Biochemist: The target is a flavodoxin-like domain-containing protein from Bacillota, possibly just one domain of it: MKDVLCIYYSRTGKTKQAMEEVALALDAELVEITDGQDRSGFSGFMLSGMEAMRRSTRPLKPFETERNLENYRLVVLGTPVWAGRCSSVIRALLKRRGLEMKRVAYLLTRDSDKRYEEIYDQMDQYVSKPRIAAGSVRVGDVGYAFWRDKFIQEVKAFLG

The starting binder is a 75-residue minibinder: MSEKELKQMEKLFKKLIKKAKKKKLNKKEEEYILLIFEFMKNDSSLRKFFEKKYPKKYKKFLKTVKKIKKKKAKQ

Modelled complex:
């Protein structure tokens, strides 16, 4: 059984890619979550931004993990950045289950040069202990691997 | 944002400003104005694109954002 759980939501596949690579490096369990809302196309892009700006959420579809959330040493949360905030899907998880997570780390995937580090403190509001690590990456950018690996090393330092 | 998404945002931006000039924005359209402003705040390349390509509309856009925020602050 794995001690680390990676949970993510991905609209376009970029967060999926980043979290697959992180989970492999950490020997972590990997779970994709969704609320079932179609966010394809321009209307989906605008809906995503509006939900994030309003901090509104939808019920999550059921998902399975090998262990109860409180039994993982660390839960790593992967989210795209929407309108300067985490996705509404990851917000829904944090609102409902954040207090069940013993310790957390965050990986943001972004589409611009802004790193959005203010989001880390926003996500900390839903959990009982602040994150042990956080990273901000832009999939496809020349610096992607450096920032991905820096995040992985910070997490590994925590795990010992 | 994809090139297709940017083109659709351009179309929406121009439509919203046209309606703002006629004072015909509804509440949902006001929210779209605020959302586009949020996107521009978080992506300077996007902001510069609209500022350079549509300078007069961008100026009206900023005035419209200010009016909407002032209106919401009084409620």
């Amino acid at each position: 059984m794995k001690d680390v759980l990676c949970i993510y939501y991905s609209r376009t596949g970029k967060t999926k890619q980043a979290m697959e690579e992180v989970a492999l490096a950490l020997d972590a369990e990997l779970v994709e979550i969704t609320d079932g809302q179609d966010r394809s196309g321009f209307s989906g892009f605008m809906l995503s931004g509006m939900e994030a700006m309003r901090r509104s959420t939808r019920p999550l579809k059921p998902f399975e993990t090998e262990r109860n959330l409180e039994n993982y040493r660390l839960v790593v949360l992967g989210t795209p950045v929407w309108a300067g905030r985490c996705s509404s899907v990851i917000r829904a998880l944090l609102k409902r289950r954040g207090l069940e997570m013993k310790r957390v780390a965050y990986l943001l995937t972004r589409d611009s040069d802004k790193r959005y580090e203010e989001i880390y403190d926003q996500m900390d509001q839903y959990v009982s202990k602040p994150r042990i690590a956080a990273g901000s990456v832009r999939v496809g950018d020349v610096g992607y691997a450096f920032w991905r690996d820096k995040f992985i090393q910070e997490v590994k330092a925590f795990l010992g | 944002m994809s090139e297709k998404e940017l083109k659709q945002m351009e179309k929406l931006f121009k439509k919203l400003i046209k309606k703002a000039k006629k004072k015909k924005l509804n509440k949902k359209e006001e929210e779209y104005i605020l959302l586009i402003f949020e996107f521009m705040k978080n992506d300077s390349s996007l902001r510069k694109f609209f500022e350079k390509k549509y300078p007069k509309k961008y100026k009206k856009f900023l005035k419209t954002v200010k009016k909407i925020k002032k209106k919401k602050a009084k409620q």

Where do they meet?

Structural biologist: On a largely hydrophobic helical stretch of the target, running from Phe42 to Arg54, and on neighboring loops that include Ala83, Ser112, Lys114 and Tyr116. The binder's first helix covers target Phe42 and Phe45, while its second lies across Met46, Met50 and Met53 and reaches the loops. All structures and binding changes here are computed, and none has been checked by experiment.

Biochemist: We call the best design so far the template and compare each mutant with it. What do the binder edits Glu5Ala and Leu35Lys do together?

Structural biologist: They give a large predicted loss, and the binder can no longer be placed reliably. Binder Glu5 had a salt bridge to target Arg11 and touched Phe45. Leu35, in the second helix, sat among target Met46, Gly49, Met50 and Met53. Burying a charge there is probably costly, though either edit could contribute.

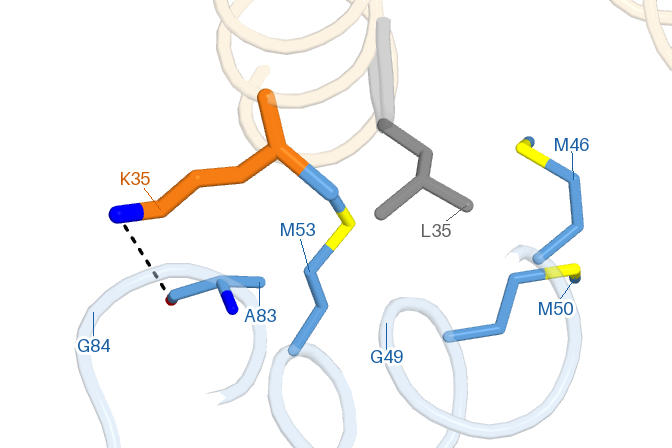
Leu35Lys near target Met46, Gly49, Met50 and Met53, with the old side chain gray, the new one orange and target residues blue. Each close-up shows one of several predicted models, with close polar atoms joined by dashes; a bond that most other predictions lack is treated as absent in the text.

Biochemist: What about Gln8Thr, in the first helix?

Structural biologist: It scores below the template. Both side chains touch target Phe42, so the contacts don't explain it. Perhaps short, beta-branched threonine suits this helical position less well.

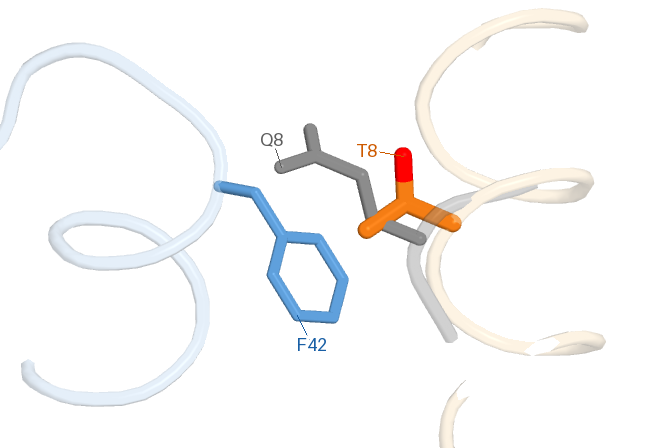
Gln8Thr beside target Phe42.

Biochemist: And Glu5Thr with Gln8Glu?

Structural biologist: Computed binding goes up, and this becomes the template. Binder Thr5 gives up the salt bridge to target Arg11 but rests against Phe42 as well as Phe45, while Glu8 stays on Phe42. Covering the aromatic rings may be worth more than an exposed ion pair, but neither edit can be credited alone.

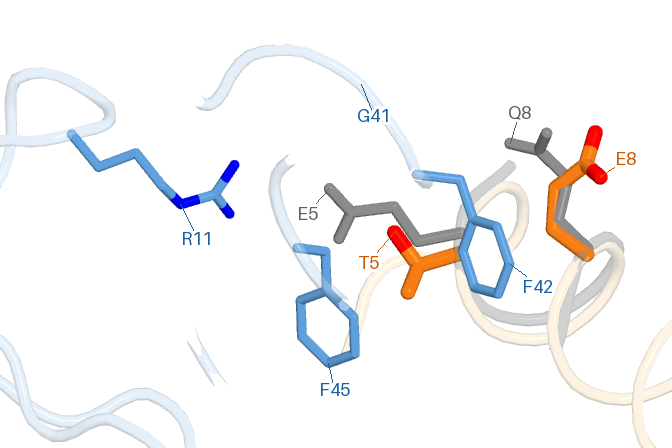
Glu5Thr and Gln8Glu with target Arg11, Phe42 and Phe45.

Biochemist: How does Phe37His fare?

Structural biologist: It scores about level with the template, which stays. Position 37 is in the binder's second helix, but neither ring makes lasting contact with the target, so a more polar one probably has little to disturb.

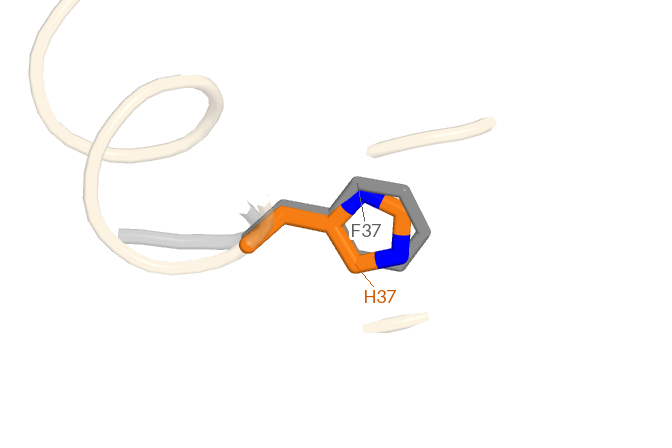
Phe37His, with no target residue close enough to be drawn.

Biochemist: Leu12Trp together with Leu35Met?

Structural biologist: Computed binding drops sharply, leaving no trustworthy model of the complex. Binder Leu12 lay against target Phe42, and Leu35 among the methionines. Both replacements are hydrophobic, so shape may be the issue: tryptophan is much bulkier, and methionine is unbranched and more flexible. Their effects can't be separated.

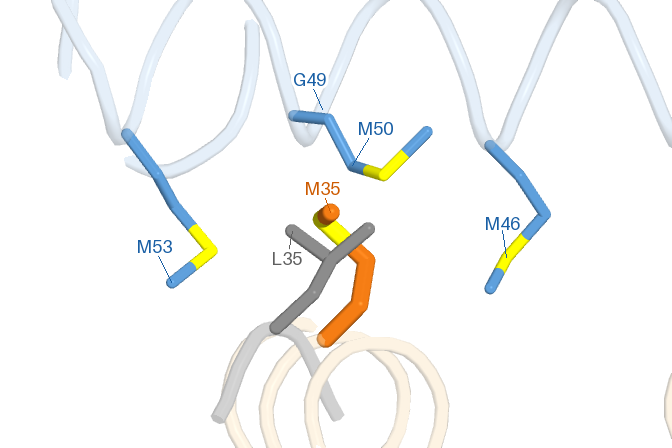
Leu35Met among target Met46, Gly49, Met50 and Met53.

Biochemist: What happens with Glu31Phe?

Structural biologist: That single edit scores far below the template. Binder Glu31, in the second helix, lies against target Met50 and forms a salt bridge with Arg54. Phenylalanine still touches the arginine, but loses both the charge pairing and the Met50 contact. This edge of the hydrophobic patch seems to want an acid.

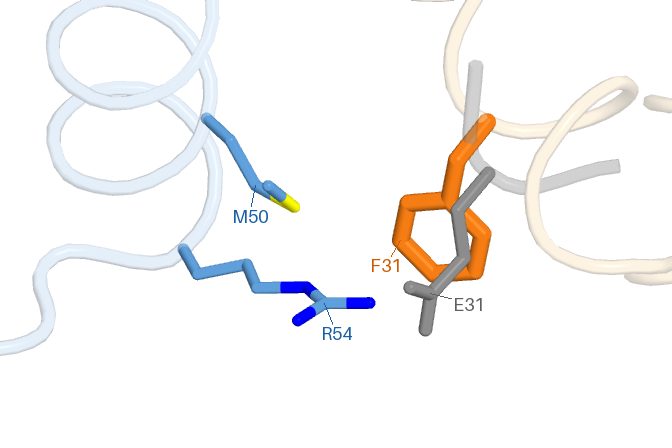
Glu31Phe beside target Met50 and Arg54.

Biochemist: And Thr5Asn with Glu51Lys?

Structural biologist: Predicted binding hardly moves, so neither is kept. Binder Asn5 touches target Phe42 and Phe45 as threonine did. Position 51, in the binder's third helix, stays clear of the target with either charge, which probably explains why the reversal is tolerated.

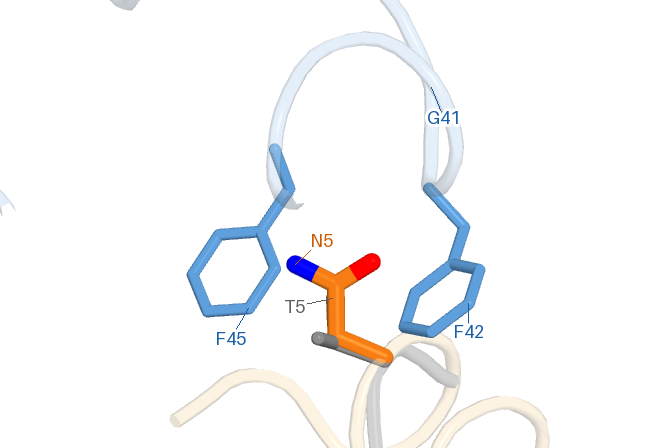
Thr5Asn near target Gly41, Phe42 and Phe45.

Biochemist: What do Met9Leu and Phe37Asn give?

Structural biologist: A predicted gain, and both enter the template. Binder Met9 reached target Phe42 and Phe45, whereas Leu9 touches only Phe42. Nearby, binder Leu12 picks up target Met46, and Thr5 slips off Phe42. Asn37 remains away from the interface. The first helix may be seated better, although this pair alone can't say which edit is responsible.

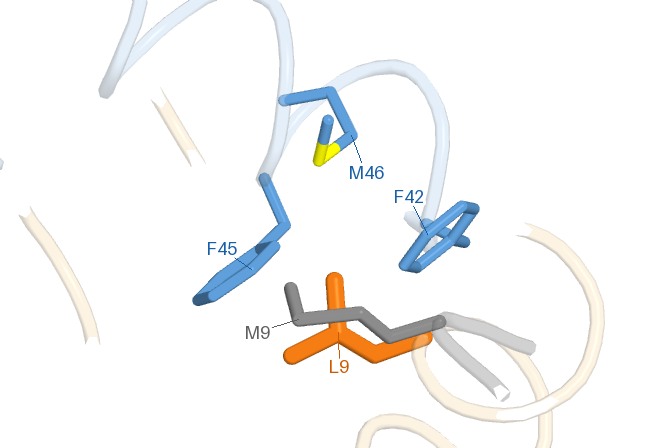
Met9Leu with target Phe42, Phe45 and Met46.

Biochemist: What if Leu9Met restores the methionine while Asn37 stays?

Structural biologist: Computed binding goes down, which isolates leucine as helpful, so Leu9 remains. Methionine regains target Phe45, and binder Thr5 regains Phe42. But along the second helix, binder Glu38 loses target Met53, Phe39 loses Met46, and Asn42 loses a backbone hydrogen bond with Tyr116. The side chain at position 9 seems to influence how the other helix lies.

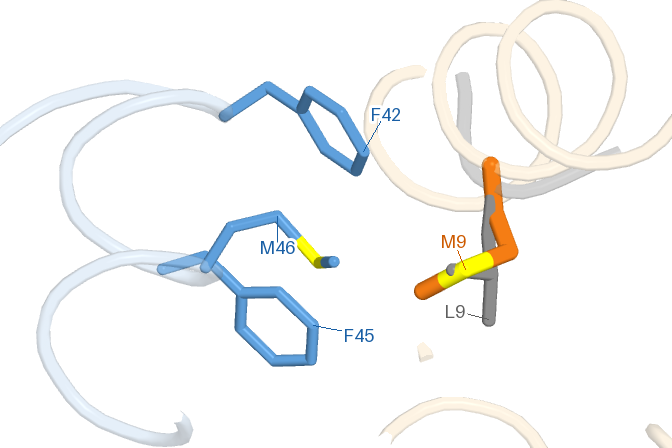
Leu9Met with target Phe42, Phe45 and Met46.

Biochemist: How about Tyr32Asp, in the second helix?

Structural biologist: The prediction is essentially unchanged, and the template keeps tyrosine. Its ring covered target Met46 and Met50. Aspartate touches only Met46, and binder Leu34 also loses target Met53. Apparently those contacts add little, perhaps because position 32 lies at the rim, where a charge can stay hydrated.

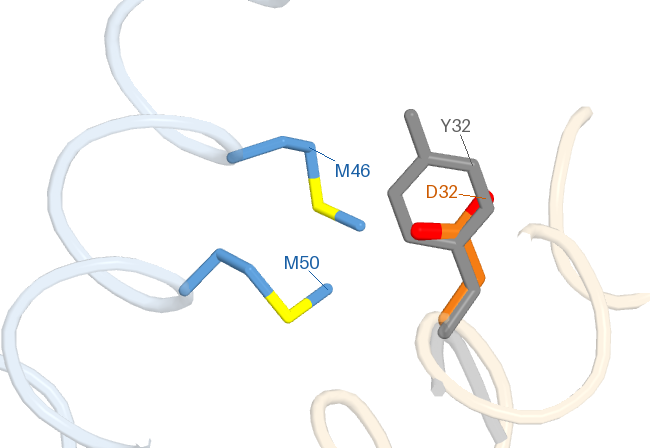
Tyr32Asp beside target Met46 and Met50.

Biochemist: And Glu38Ile?

Structural biologist: It scores above the template and replaces it. In the outgoing template, binder Glu38 touched target Met53 and formed a salt bridge with Arg85. Isoleucine gives up that bridge and packs against both Met53 and Ala83. The gain comes even though binder Phe39 loses target Met46 and Asn42 loses its backbone hydrogen bond with Tyr116. A branched hydrocarbon probably suits this nonpolar spot better than a carboxylate.

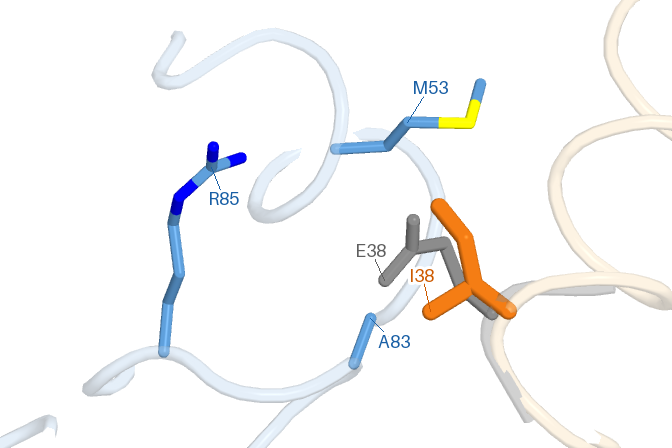
Glu38Ile with target Met53, Ala83 and Arg85.

Biochemist: What comes of Glu31Tyr with Asn42Tyr?

Structural biologist: A predicted loss. Binder Tyr31 lies on target Met50 and Met53 but has no salt bridge to Arg54. At the end of the second helix, binder Asn42 hydrogen-bonded to target Lys114 and packed against it and Tyr116. Tyr42 keeps that packing, adds Gly84, and trades the Lys114 bond for one to Glu118 and a backbone bond with Ser112. Binder Phe39 also regains target Met46. The added contacts may fail to repay the lost acid, though either edit could be responsible.

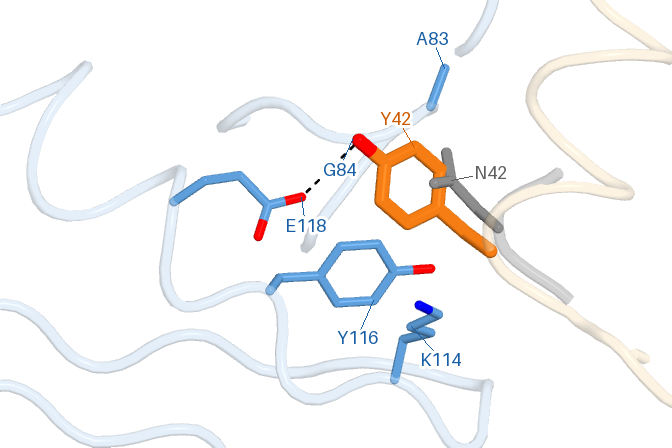
Asn42Tyr near target Gly84, Lys114, Tyr116 and Glu118.

Biochemist: And Glu31Leu with Phe39Val?

Structural biologist: That mutant scores below the template. Binder Leu31 touches target Met50 and Met53 but cannot pair with Arg54. Binder Phe39 rested on target Phe45, and the shorter valine has no lasting contact. Losing either the salt bridge or the aromatic packing could account for the drop.

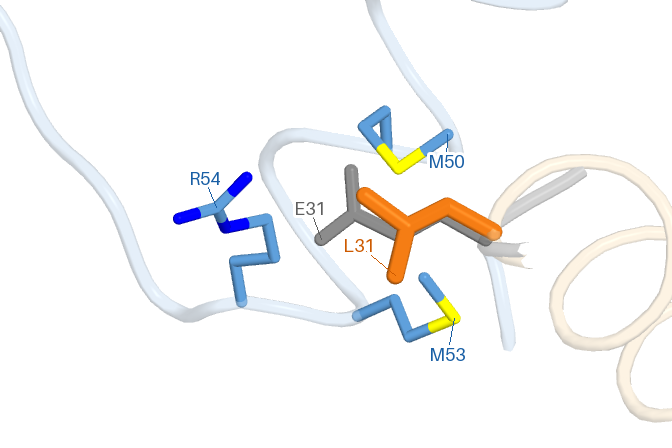
Glu31Leu with target Met50, Met53 and Arg54.

Biochemist: What does reversing a charge with Glu8Lys do?

Structural biologist: Computed binding holds steady, and Glu8 stays. Lysine also lies against target Phe42, and binder Thr5 touches that ring again. Since threonine scored lower here, position 8 may depend on a long side chain with an unbranched stem more than on the charge at its tip.

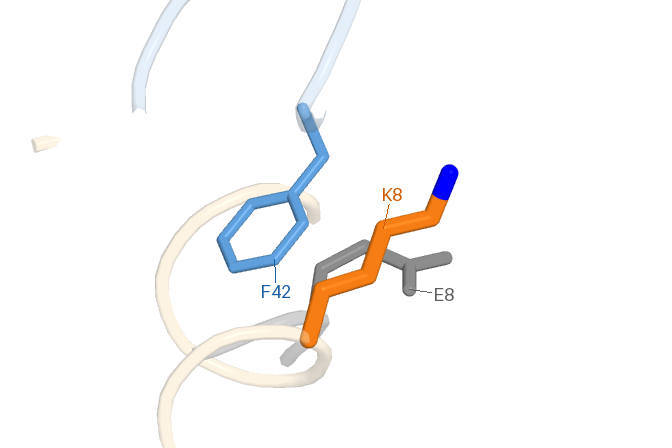
Glu8Lys beside target Phe42.

Biochemist: Thr5Ile combined with Glu31Asp?

Structural biologist: There is no clear predicted change, so the template stands. Binder Ile5 adds target Phe42 to the Phe45 contact, and Phe39 picks up Met46. Binder Asp31 touches target Met50 and Met53 and preserves the Arg54 salt bridge. Every mutant lacking an acid at 31 has scored lower, so charge probably matters more than length there.

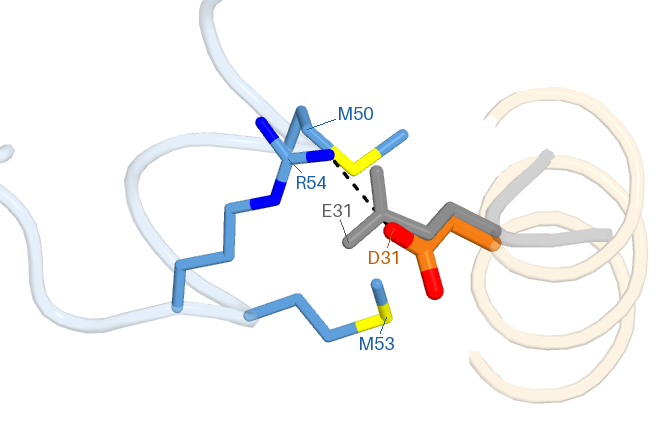
Glu31Asp with target Met50, Met53 and Arg54.

Biochemist: How do Tyr32Gln and Phe39Tyr compare?

Structural biologist: They score on a par with the template and aren't adopted. Binder Gln32 keeps target Met46 and loses Met50, as aspartate did. Binder Tyr39 stays on target Phe45, reaches Ala83, and hydrogen-bonds to the Phe45 backbone. That bond may only repay the cost of stripping water from the hydroxyl, or the edits may offset each other.

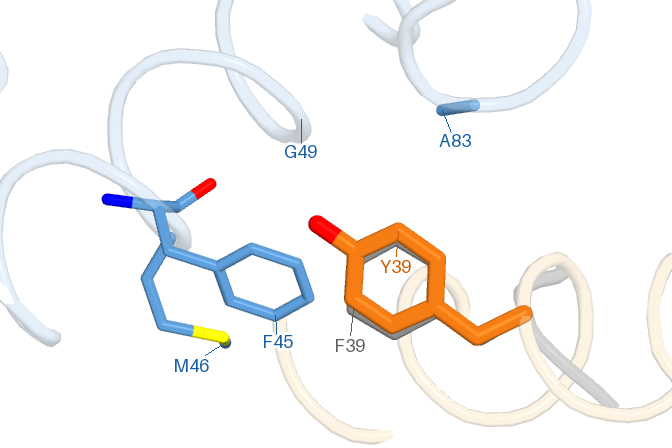
Phe39Tyr near target Phe45, Met46, Gly49 and Ala83.

Biochemist: And Leu9Arg with Tyr32Ser?

Structural biologist: The predicted loss is large. Binder Arg9 reaches target Phe42 and Phe45, while Ser32 only grazes Met46 and Met50. Binder Met1 and Thr5 both come off target Phe45, and Asp43 leaves Ser112. Position 32 has tolerated other polar residues, so I suspect the long, charged arginine disturbs the aromatic patch, but the small serine may contribute.

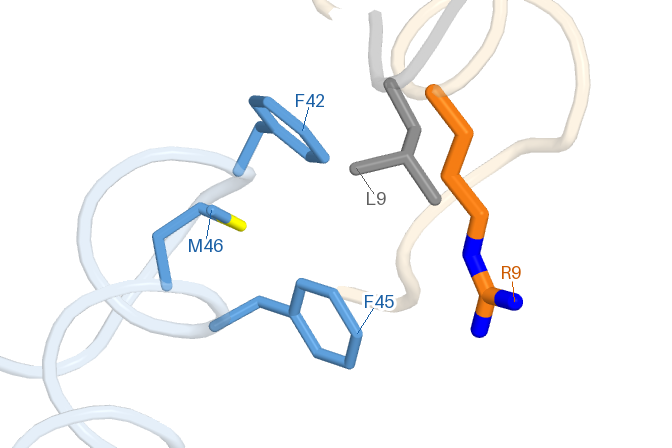
Leu9Arg with target Phe42, Phe45 and Met46.

Biochemist: What about Asn42Thr?

Structural biologist: Computed binding falls. Binder Thr42 touches target Gly84 and makes a backbone hydrogen bond with Tyr116, but loses asparagine's hydrogen bond to Lys114 and its packing on Lys114 and Tyr116. Elsewhere, binder Met1 gains a backbone-to-backbone bond with target Asp111, and Phe39 gains Gly49 and Ala83. Those evidently don't compensate. Tyr42 lacked the Lys114 bond too, which suggests that it matters.

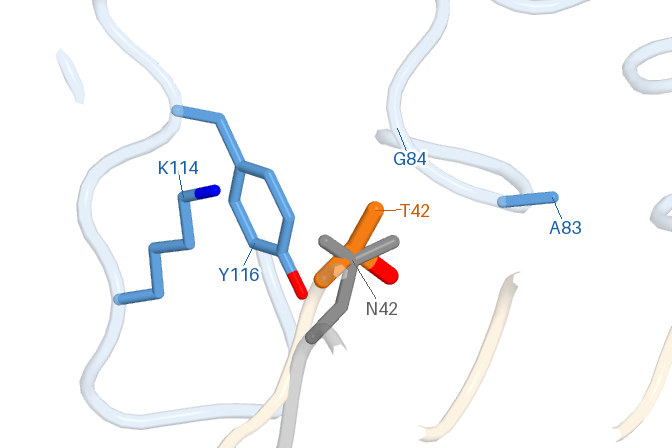
Asn42Thr near target Ala83, Gly84, Lys114 and Tyr116.

Biochemist: Which design comes out best overall?

Structural biologist: The template carrying Glu5Thr, Gln8Glu, Met9Leu, Phe37Asn and Glu38Ile. Its predicted binding is far above the starting design's, and its interface is modeled with confidence. Its sequence is: MSEKTLKELEKLFKKLIKKAKKKKLNKKEEEYILLINIFMKNDSSLRKFFEKKYPKKYKKFLKTVKKIKKKKAKQ

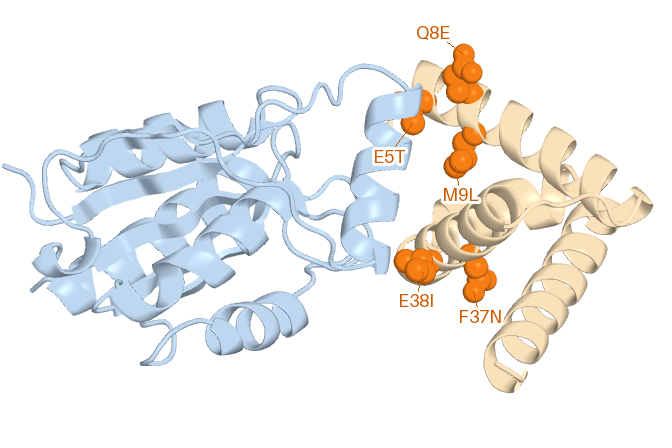
The final complex, with the target pale blue, the binder pale orange and side chains that differ from the start as orange spheres.

Biochemist: So what does this target want from a binder?

Structural biologist: The predictions favor well-fitted hydrophobic side chains in the middle, with specific polar partners at the edges. On the binder, that means Leu9 against target Phe42, Leu12 against Phe42 and Met46, Leu35 among the methionines, Ile38 against Met53 and Ala83, and an aromatic ring at 39 against Phe45. The support for Leu9 and Ile38 comes from single edits, while that for positions 12, 35 and 39 comes from paired ones. At the edges, the models prefer an acid at binder position 31 for target Arg54, and asparagine at 42 for Lys114.

Binder positions 5, 32, 37 and 51 look more permissive, and position 8 accepts long side chains of either charge. The predictions argue against threonine at 8 or 42, methionine at 9 and removing the acid at 31. Less directly, they warn against charges at 9 or 35, extra bulk at 12 and a small residue at 39. Salt bridges need judging individually: the design improves in the models while giving up those to target Arg11 and Arg85, but scores lower whenever it gives up the one to Arg54.